The starting design was a 94-residue helical minibinder set against a DUF2513 domain-containing protein from Pseudomonas.

Target sequence: MRRNKDIALQLLNILAEEPGGFAIQRYELRQEFVNSALSSGLGISDLRRVADYHLHILETAGFVKLTKDEEIKGWSQSDYFQMTWAGHDYLECNSPGYIPEK

Starting design: SKIEKLRRMIAFFFSPRVRGKNEEVIMEIREKYEEYKNEGKEGAVKFAKEGIKLMAIEALGFPEDEVDAMIEQLSDEELREVAKAFAEGLKKAQ

The predicted pose of the binder on its target:
Amino acid sequence: MRRNKDIALQLLNILAEEPGGFAIQRYELRQEFVNSALSSGLGISDLRRVADYHLHILETAGFVKLTKDEEIKGWSQSDYFQMTWAGHDYLECNSPGYIPEK
Amino acid sequence: SKIEKLRRMIAFFFSPRVRGKNEEVIMEIREKYEEYKNEGKEGAVKFAKEGIKLMAIEALGFPEDEVDAMIEQLSDEELREVAKAFAEGLKKAQ
């Protein structure tokens, strides 16, 4: 599966819109992303796979922090994602109205 | 705790942000509530199990084996608390 910058930015936007910067569970992020992308022509199962892939690469890039729920085994869809400082920088640098320095 | 995490999931599922997208699954859960509401404590346990399956598998995309494991980790007393949470969510969704 190939990285898509617009998808990565949409996931970061969903996280940035969370009041207080609180962590959001995987199933919440996936549902918000799927709802925003229903017009894409992809099926819901494909959108879920695309979301999970991009959450993984955002985590390995250091833009989000993954916290696994080790208290409840088998609840992989309840992992927590939280925006990092680097994730905010990336989102802001790639948002409308960004003004790069000289 | 397991029950607190499940209550959070139920609150999200019924939240105004996603409730409109979940309407069809909410109607299925409401039908199960009406089916079991007069069967006492055993009815509450059955309703909770069906509600968890409908919410997690159909609405939220959990794998079925994960959902079965979720349900098996809950006592009947915890399942009755889940049933109350679903009933409250159904009332708010009217």

Binder helices 1 and 4 lay against the target loop running from D69 to S78, and helix 1 continued across the target helix bearing Y27, E28 and Q31. Binder helix 2 supplied a salt bridge to target E32, while the backbone at the end of helix 3 hydrogen-bonded to target R30 and R48.

All structures and binding changes here were predicted by computation, and none was observed in an experiment. Each variant carried one binder replacement and was compared with the parent sequence, the best design up to that point.

E58G removed a helix 3 side chain that only grazed target R48. In a word, the predicted effect was neutral. Glycine made no lasting target contact, and the glutamate had probably contributed little.

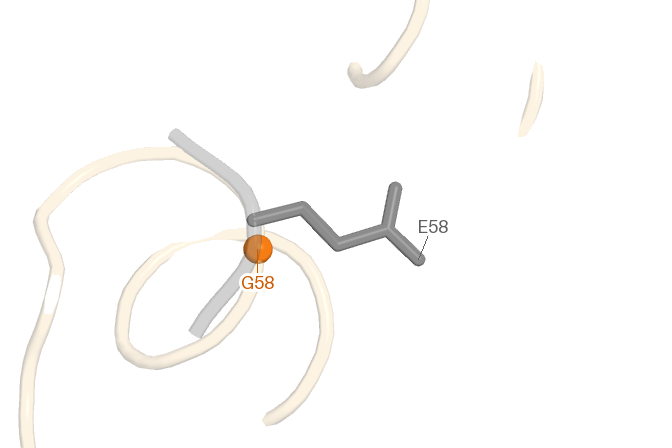
E58G, with the old side chain gray and the new residue orange; target residues, blue in close-ups, are too distant to appear here. These views use one predicted model apiece and draw its polar contacts as dashes; only those that persist from model to model count as bonds in the text.

E66H changed a helix 4 glutamate that rested on target G74 and hydrogen-bonded to the backbone and side chain of target S76. The computed effect on binding was null. Histidine stayed against G74 and bonded to its backbone, perhaps compensating for the lost S76 bonds.

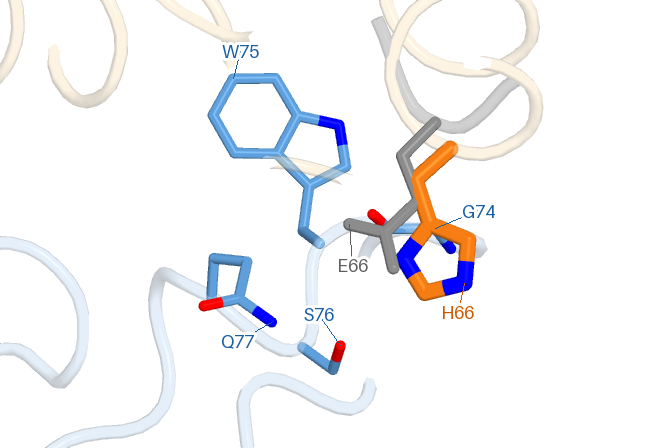
E66H beside target G74, W75, S76 and Q77.

E66L replaced the same S76-bonded glutamate with a nonpolar residue. Incorporating it left predicted affinity about the same. Leucine kept only the contact with target G74, suggesting that the S76 bonds were dispensable in this parent sequence.

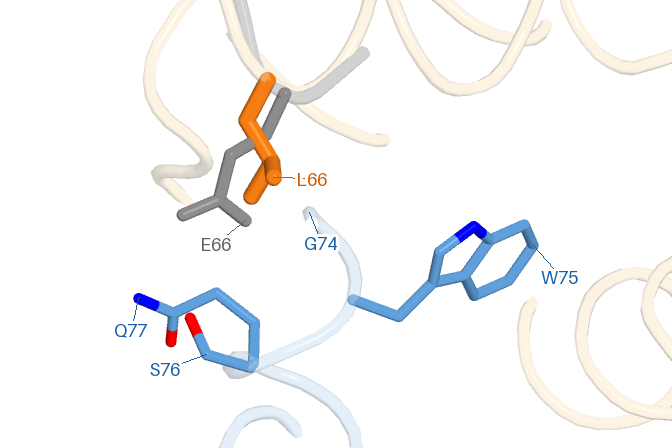
E66L beside target G74, W75, S76 and Q77.

F12W enlarged the helix 1 ring that lay against target Y27, E28 and Q31. The prediction came out better, and this variant became the parent sequence. Tryptophan touched the same residues, while binder L60 gained a backbone hydrogen bond to target R48, and binder E66 and V67 met target W75. The new ring may have adjusted how the whole binder sat.

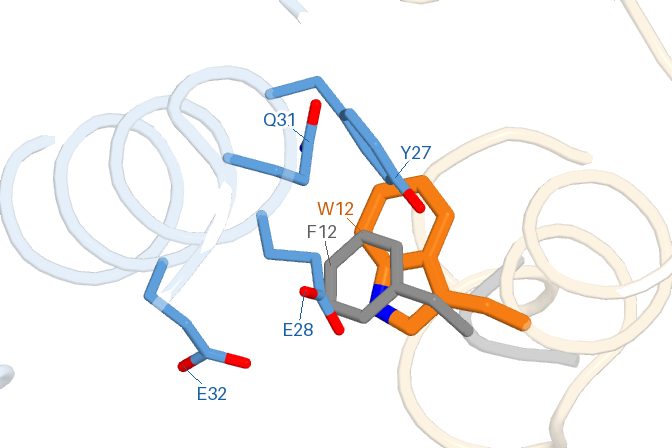
F12W with target Y27, E28, Q31 and E32.

M9N put a short amide in place of the helix 1 methionine that contacted target Y27 and W75. The modelled effect on binding was strongly unfavorable. The binder could not be placed reliably, so its contacts were unknown, but a small polar group was probably a poor partner for those aromatic rings.

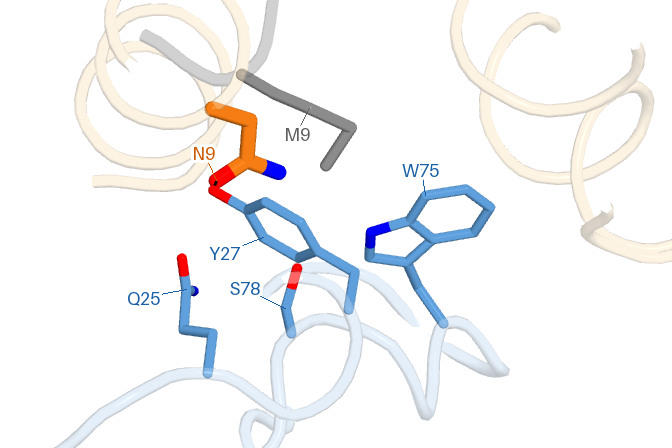
M9N with target Q25, Y27, W75 and S78.

S1W changed the binder's first residue, which made a backbone hydrogen bond to target E71. Incorporating it sharply reduced predicted affinity. No dependable complex emerged; the bulky ring may have been hard to accommodate beside the target loop.

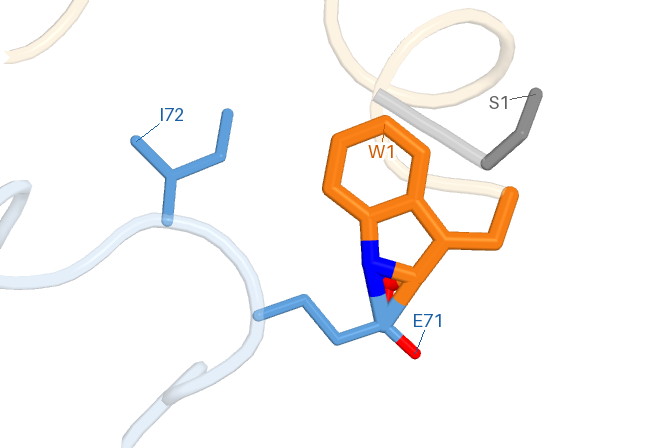
S1W near target E71 and I72.

E4K reversed the charge of a helix 1 residue with no persistent target contact. The computed verdict was neutral. Lysine did not engage the target either, which probably explained why the charge mattered so little.

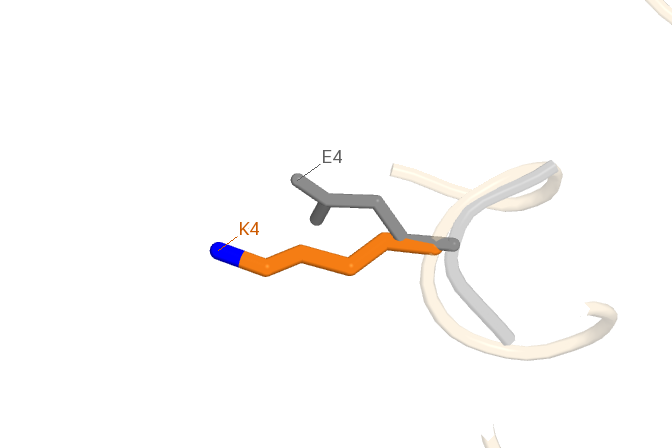
E4K, with no target residue near enough to be drawn.

V67I added a carbon to the helix 4 valine that touched target W75. Its predicted effect on binding was very unfavorable. The model settled on no reliable arrangement, possibly because the packing around W75 left no room for a larger branched side chain.

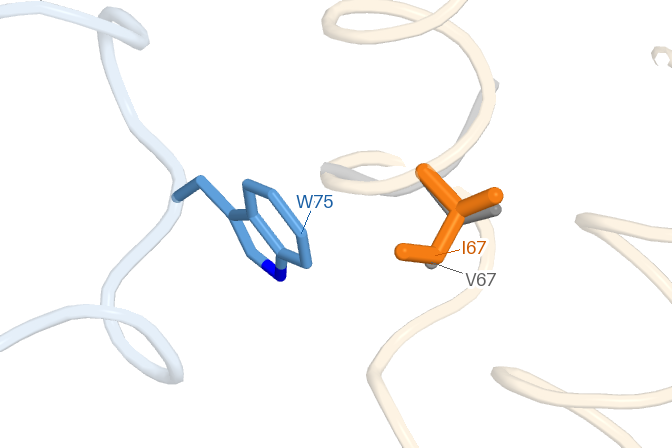
V67I next to target W75.

K2E reversed the charge of a helix 1 lysine that leaned on target I72. The replacement lowered expected affinity. Glutamate still reached I72, but binder M70 lost its contact there and binder L60 lost its bond to target R48. Repulsion from nearby target E71 was a plausible cause.

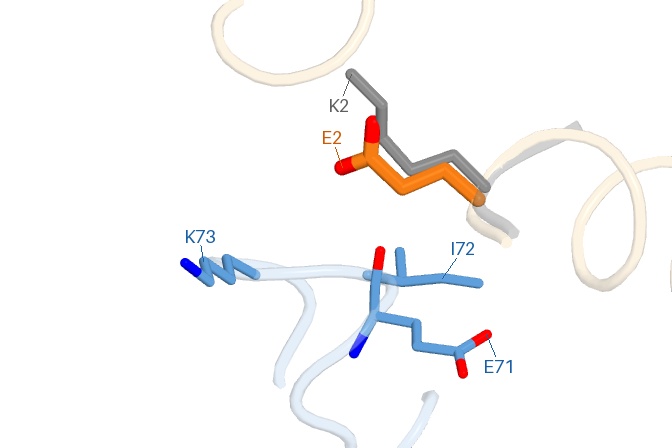
K2E with target E71, I72 and K73.

M9Q exchanged the methionine against target Y27 and W75 for a polar residue of similar length. In a word, the prediction was worse. Glutamine touched Y27, made a backbone hydrogen bond with it and bonded to target Q77, but no longer reached W75. The new bonds apparently did not repay the loss of nonpolar packing.

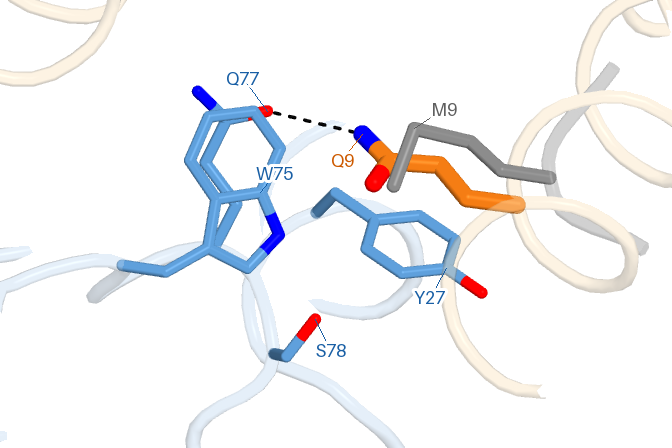
M9Q with target Y27, W75, Q77 and S78.

E66Y replaced the glutamate that bonded to target S76 and, in this parent sequence, touched both target G74 and W75. The computed effect on binding was strongly unfavorable. No trustworthy structure resulted; tyrosine probably could not reproduce the glutamate's bonds to the loop.

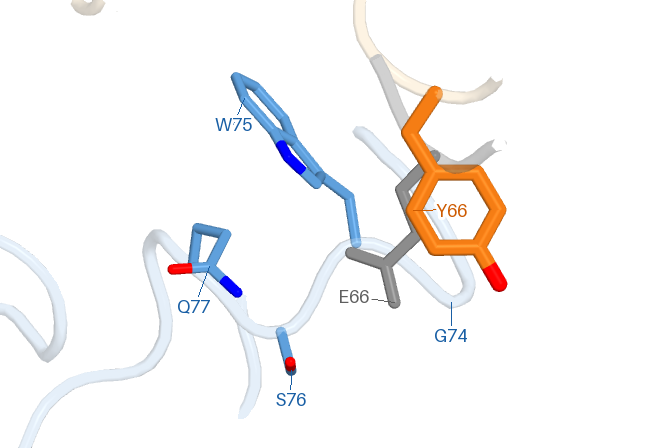
E66Y beside target G74, W75, S76 and Q77.

E66R substituted a long, positive side chain for that glutamate at target S76. Incorporating it greatly reduced predicted affinity. The binder's placement was again uncertain, suggesting that this parent sequence depended on the glutamate's hydrogen-bond acceptors.

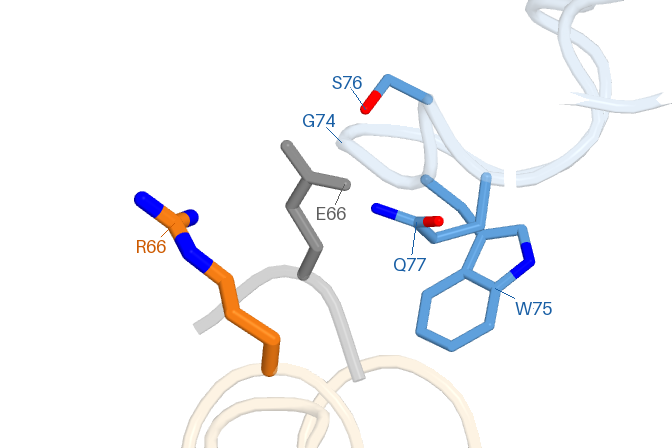
E66R beside target G74, W75, S76 and Q77.

W12Y put a phenol where tryptophan covered target Y27, E28 and Q31. The modelled result was worse. Tyrosine kept those contacts and added a hydrogen bond to target E32, but binder L60 lost its bond to target R48, and binder K5 its bond to target Y80. The binder may have shifted to suit the hydroxyl.

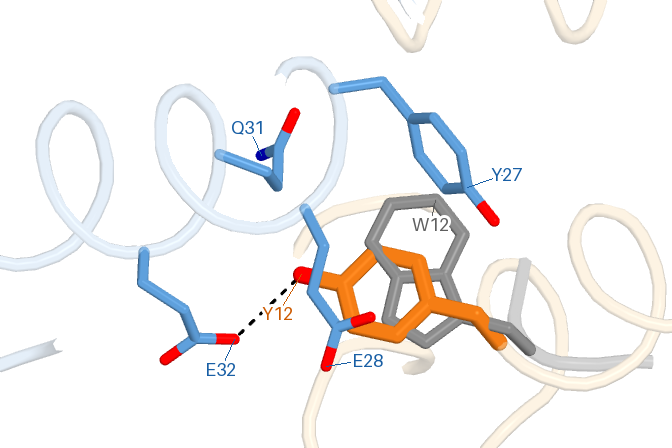
W12Y with target Y27, E28, Q31 and E32.

K5F replaced a helix 1 lysine that formed salt bridges with target D69 and E71 and a hydrogen bond with target Y80. The predicted effect on binding was unfavorable. Phenylalanine touched target Q25, Y27, I72, W75, Q77 and S78, yet binder M9, E66 and V67 all lost contact with W75. The rigid ring seemed to gain its place at their expense.

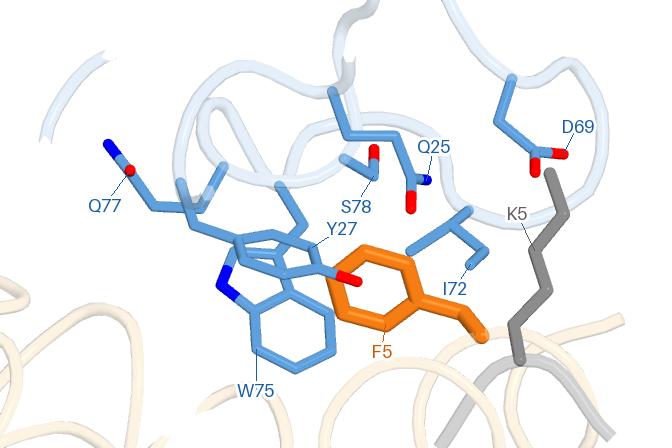
K5F among target Q25, Y27, D69, I72, W75, Q77 and S78.

W12H reduced the ring lying on target Y27, E28 and Q31 to an imidazole. Incorporating it hardly altered predicted affinity, and tryptophan stayed in the parent sequence. Histidine sat against Y27 and E28 and hydrogen-bonded to Q31, while binder R8 reached target A23 and Q25. These gains may have offset the loss of the distant contacts that had arrived with F12W.

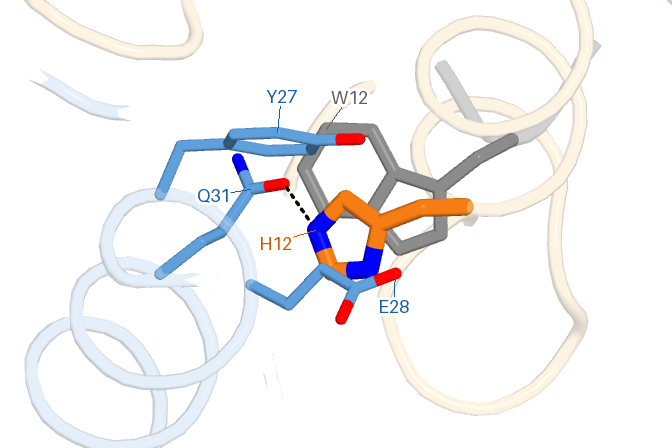
W12H with target Y27, E28 and Q31.

L60V changed the helix 3 residue whose backbone bonded to target R30 and R48. Its modelled effect on binding was highly unfavorable. No reliable complex was available to explain this, although valine, which branches near the backbone and suits helices less well, may have disturbed the geometry of those bonds.

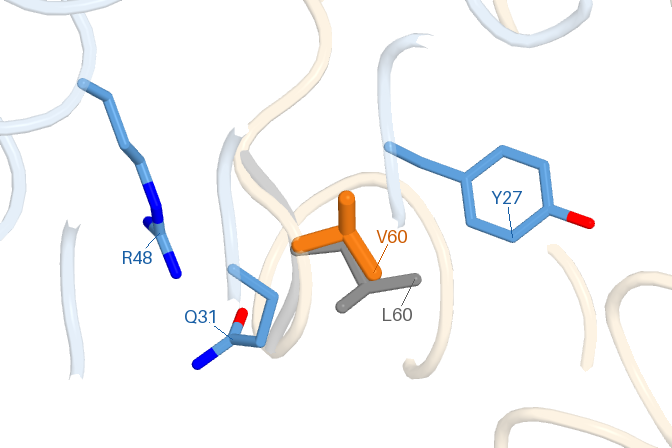
L60V with target Y27, Q31 and R48.

E66L was next made in the parent sequence carrying F12W, where the glutamate touched target G74 and W75 and bonded to S76. It cut predicted affinity steeply and left the binder without a well-defined placement. Since the same replacement had been neutral earlier, F12W had apparently made the interface more reliant on the glutamate.

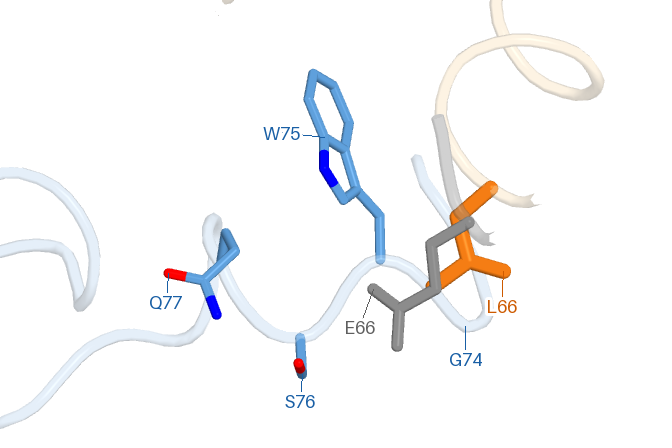
E66L in the F12W background, beside target G74, W75, S76 and Q77.

K5M put a flexible, uncharged chain in place of the lysine that engaged target D69, E71 and Y80. The prediction was far better, and the replacement joined F12W in the parent sequence. Methionine lay against target D69, I72, W75 and S78 with no contacts lost elsewhere. It probably fitted the loop's nonpolar surface without displacing its neighbors, as phenylalanine had appeared to do.

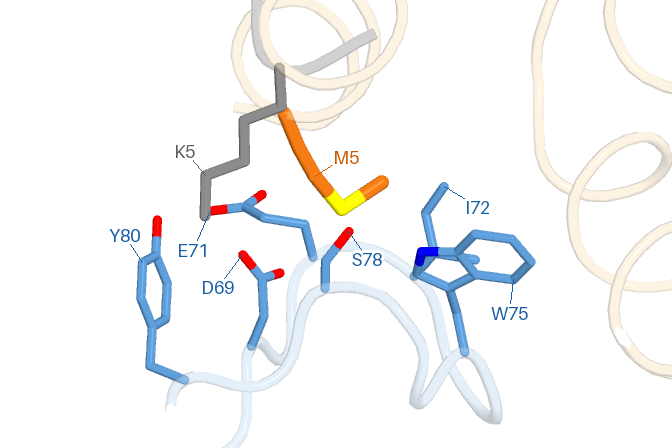
K5M among target D69, E71, I72, W75, S78 and Y80.

M9I exchanged the methionine on target Y27 and W75 for a branched nonpolar residue. The computed effect on binding was favorable, and the replacement was kept. Isoleucine touched the same rings, so the contacts alone did not explain the gain; a less flexible side chain may have cost less to hold in place.

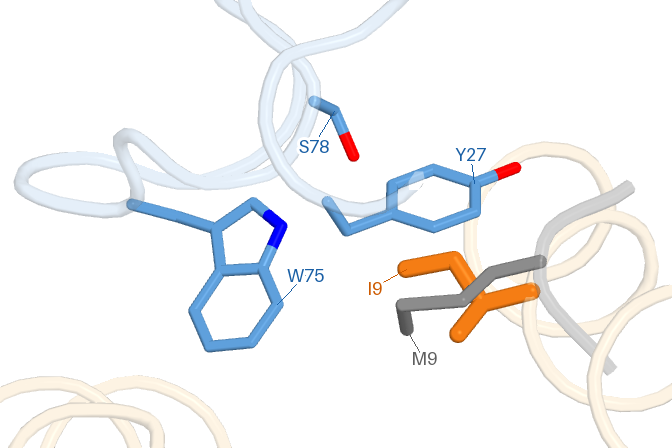
M9I with target Y27, W75 and S78.

The best design overall was K5M/M9I/F12W. It was predicted to bind far better than the starting design, and its interface was modelled with confidence.

Final design: SKIEMLRRIIAWFFSPRVRGKNEEVIMEIREKYEEYKNEGKEGAVKFAKEGIKLMAIEALGFPEDEVDAMIEQLSDEELREVAKAFAEGLKKAQ

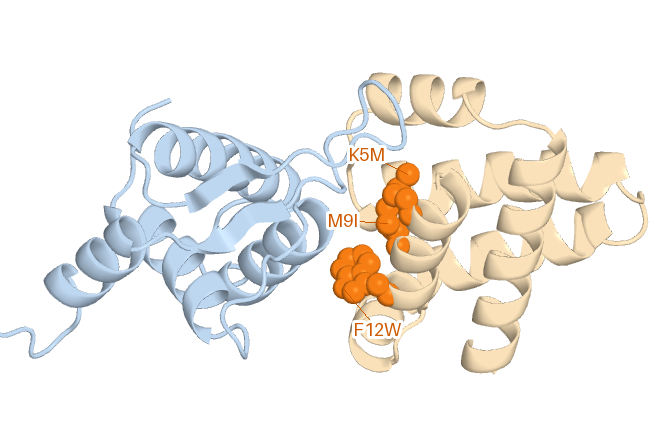
The final complex, with the target pale blue, the binder pale orange and the K5M/M9I/F12W side chains as orange spheres.

For this target, the predictions favored a nonpolar face on binder helix 1 covering target Y27, I72 and W75. Binder position 5 did best with flexible methionine, ahead of lysine and phenylalanine, and position 9 called for a hydrophobic residue, preferably isoleucine. Position 12, over target Y27, E28 and Q31, preferred tryptophan or histidine to phenylalanine or tyrosine, so ring size alone was not the rule. Around this core, the favored design kept binder E66 bonded to target S76, the backbone of binder L60 bonded to target R30 and R48, binder R17 paired with target E32, and binder F62 and M70 against target W75.

On the binder, the predictions argued against amides at position 9, tryptophan at position 1, glutamate at position 2, and even the conservative L60V and V67I. They also disfavored replacing E66 once W12 was present, so a replacement tolerated in one parent sequence could not be assumed safe in the next.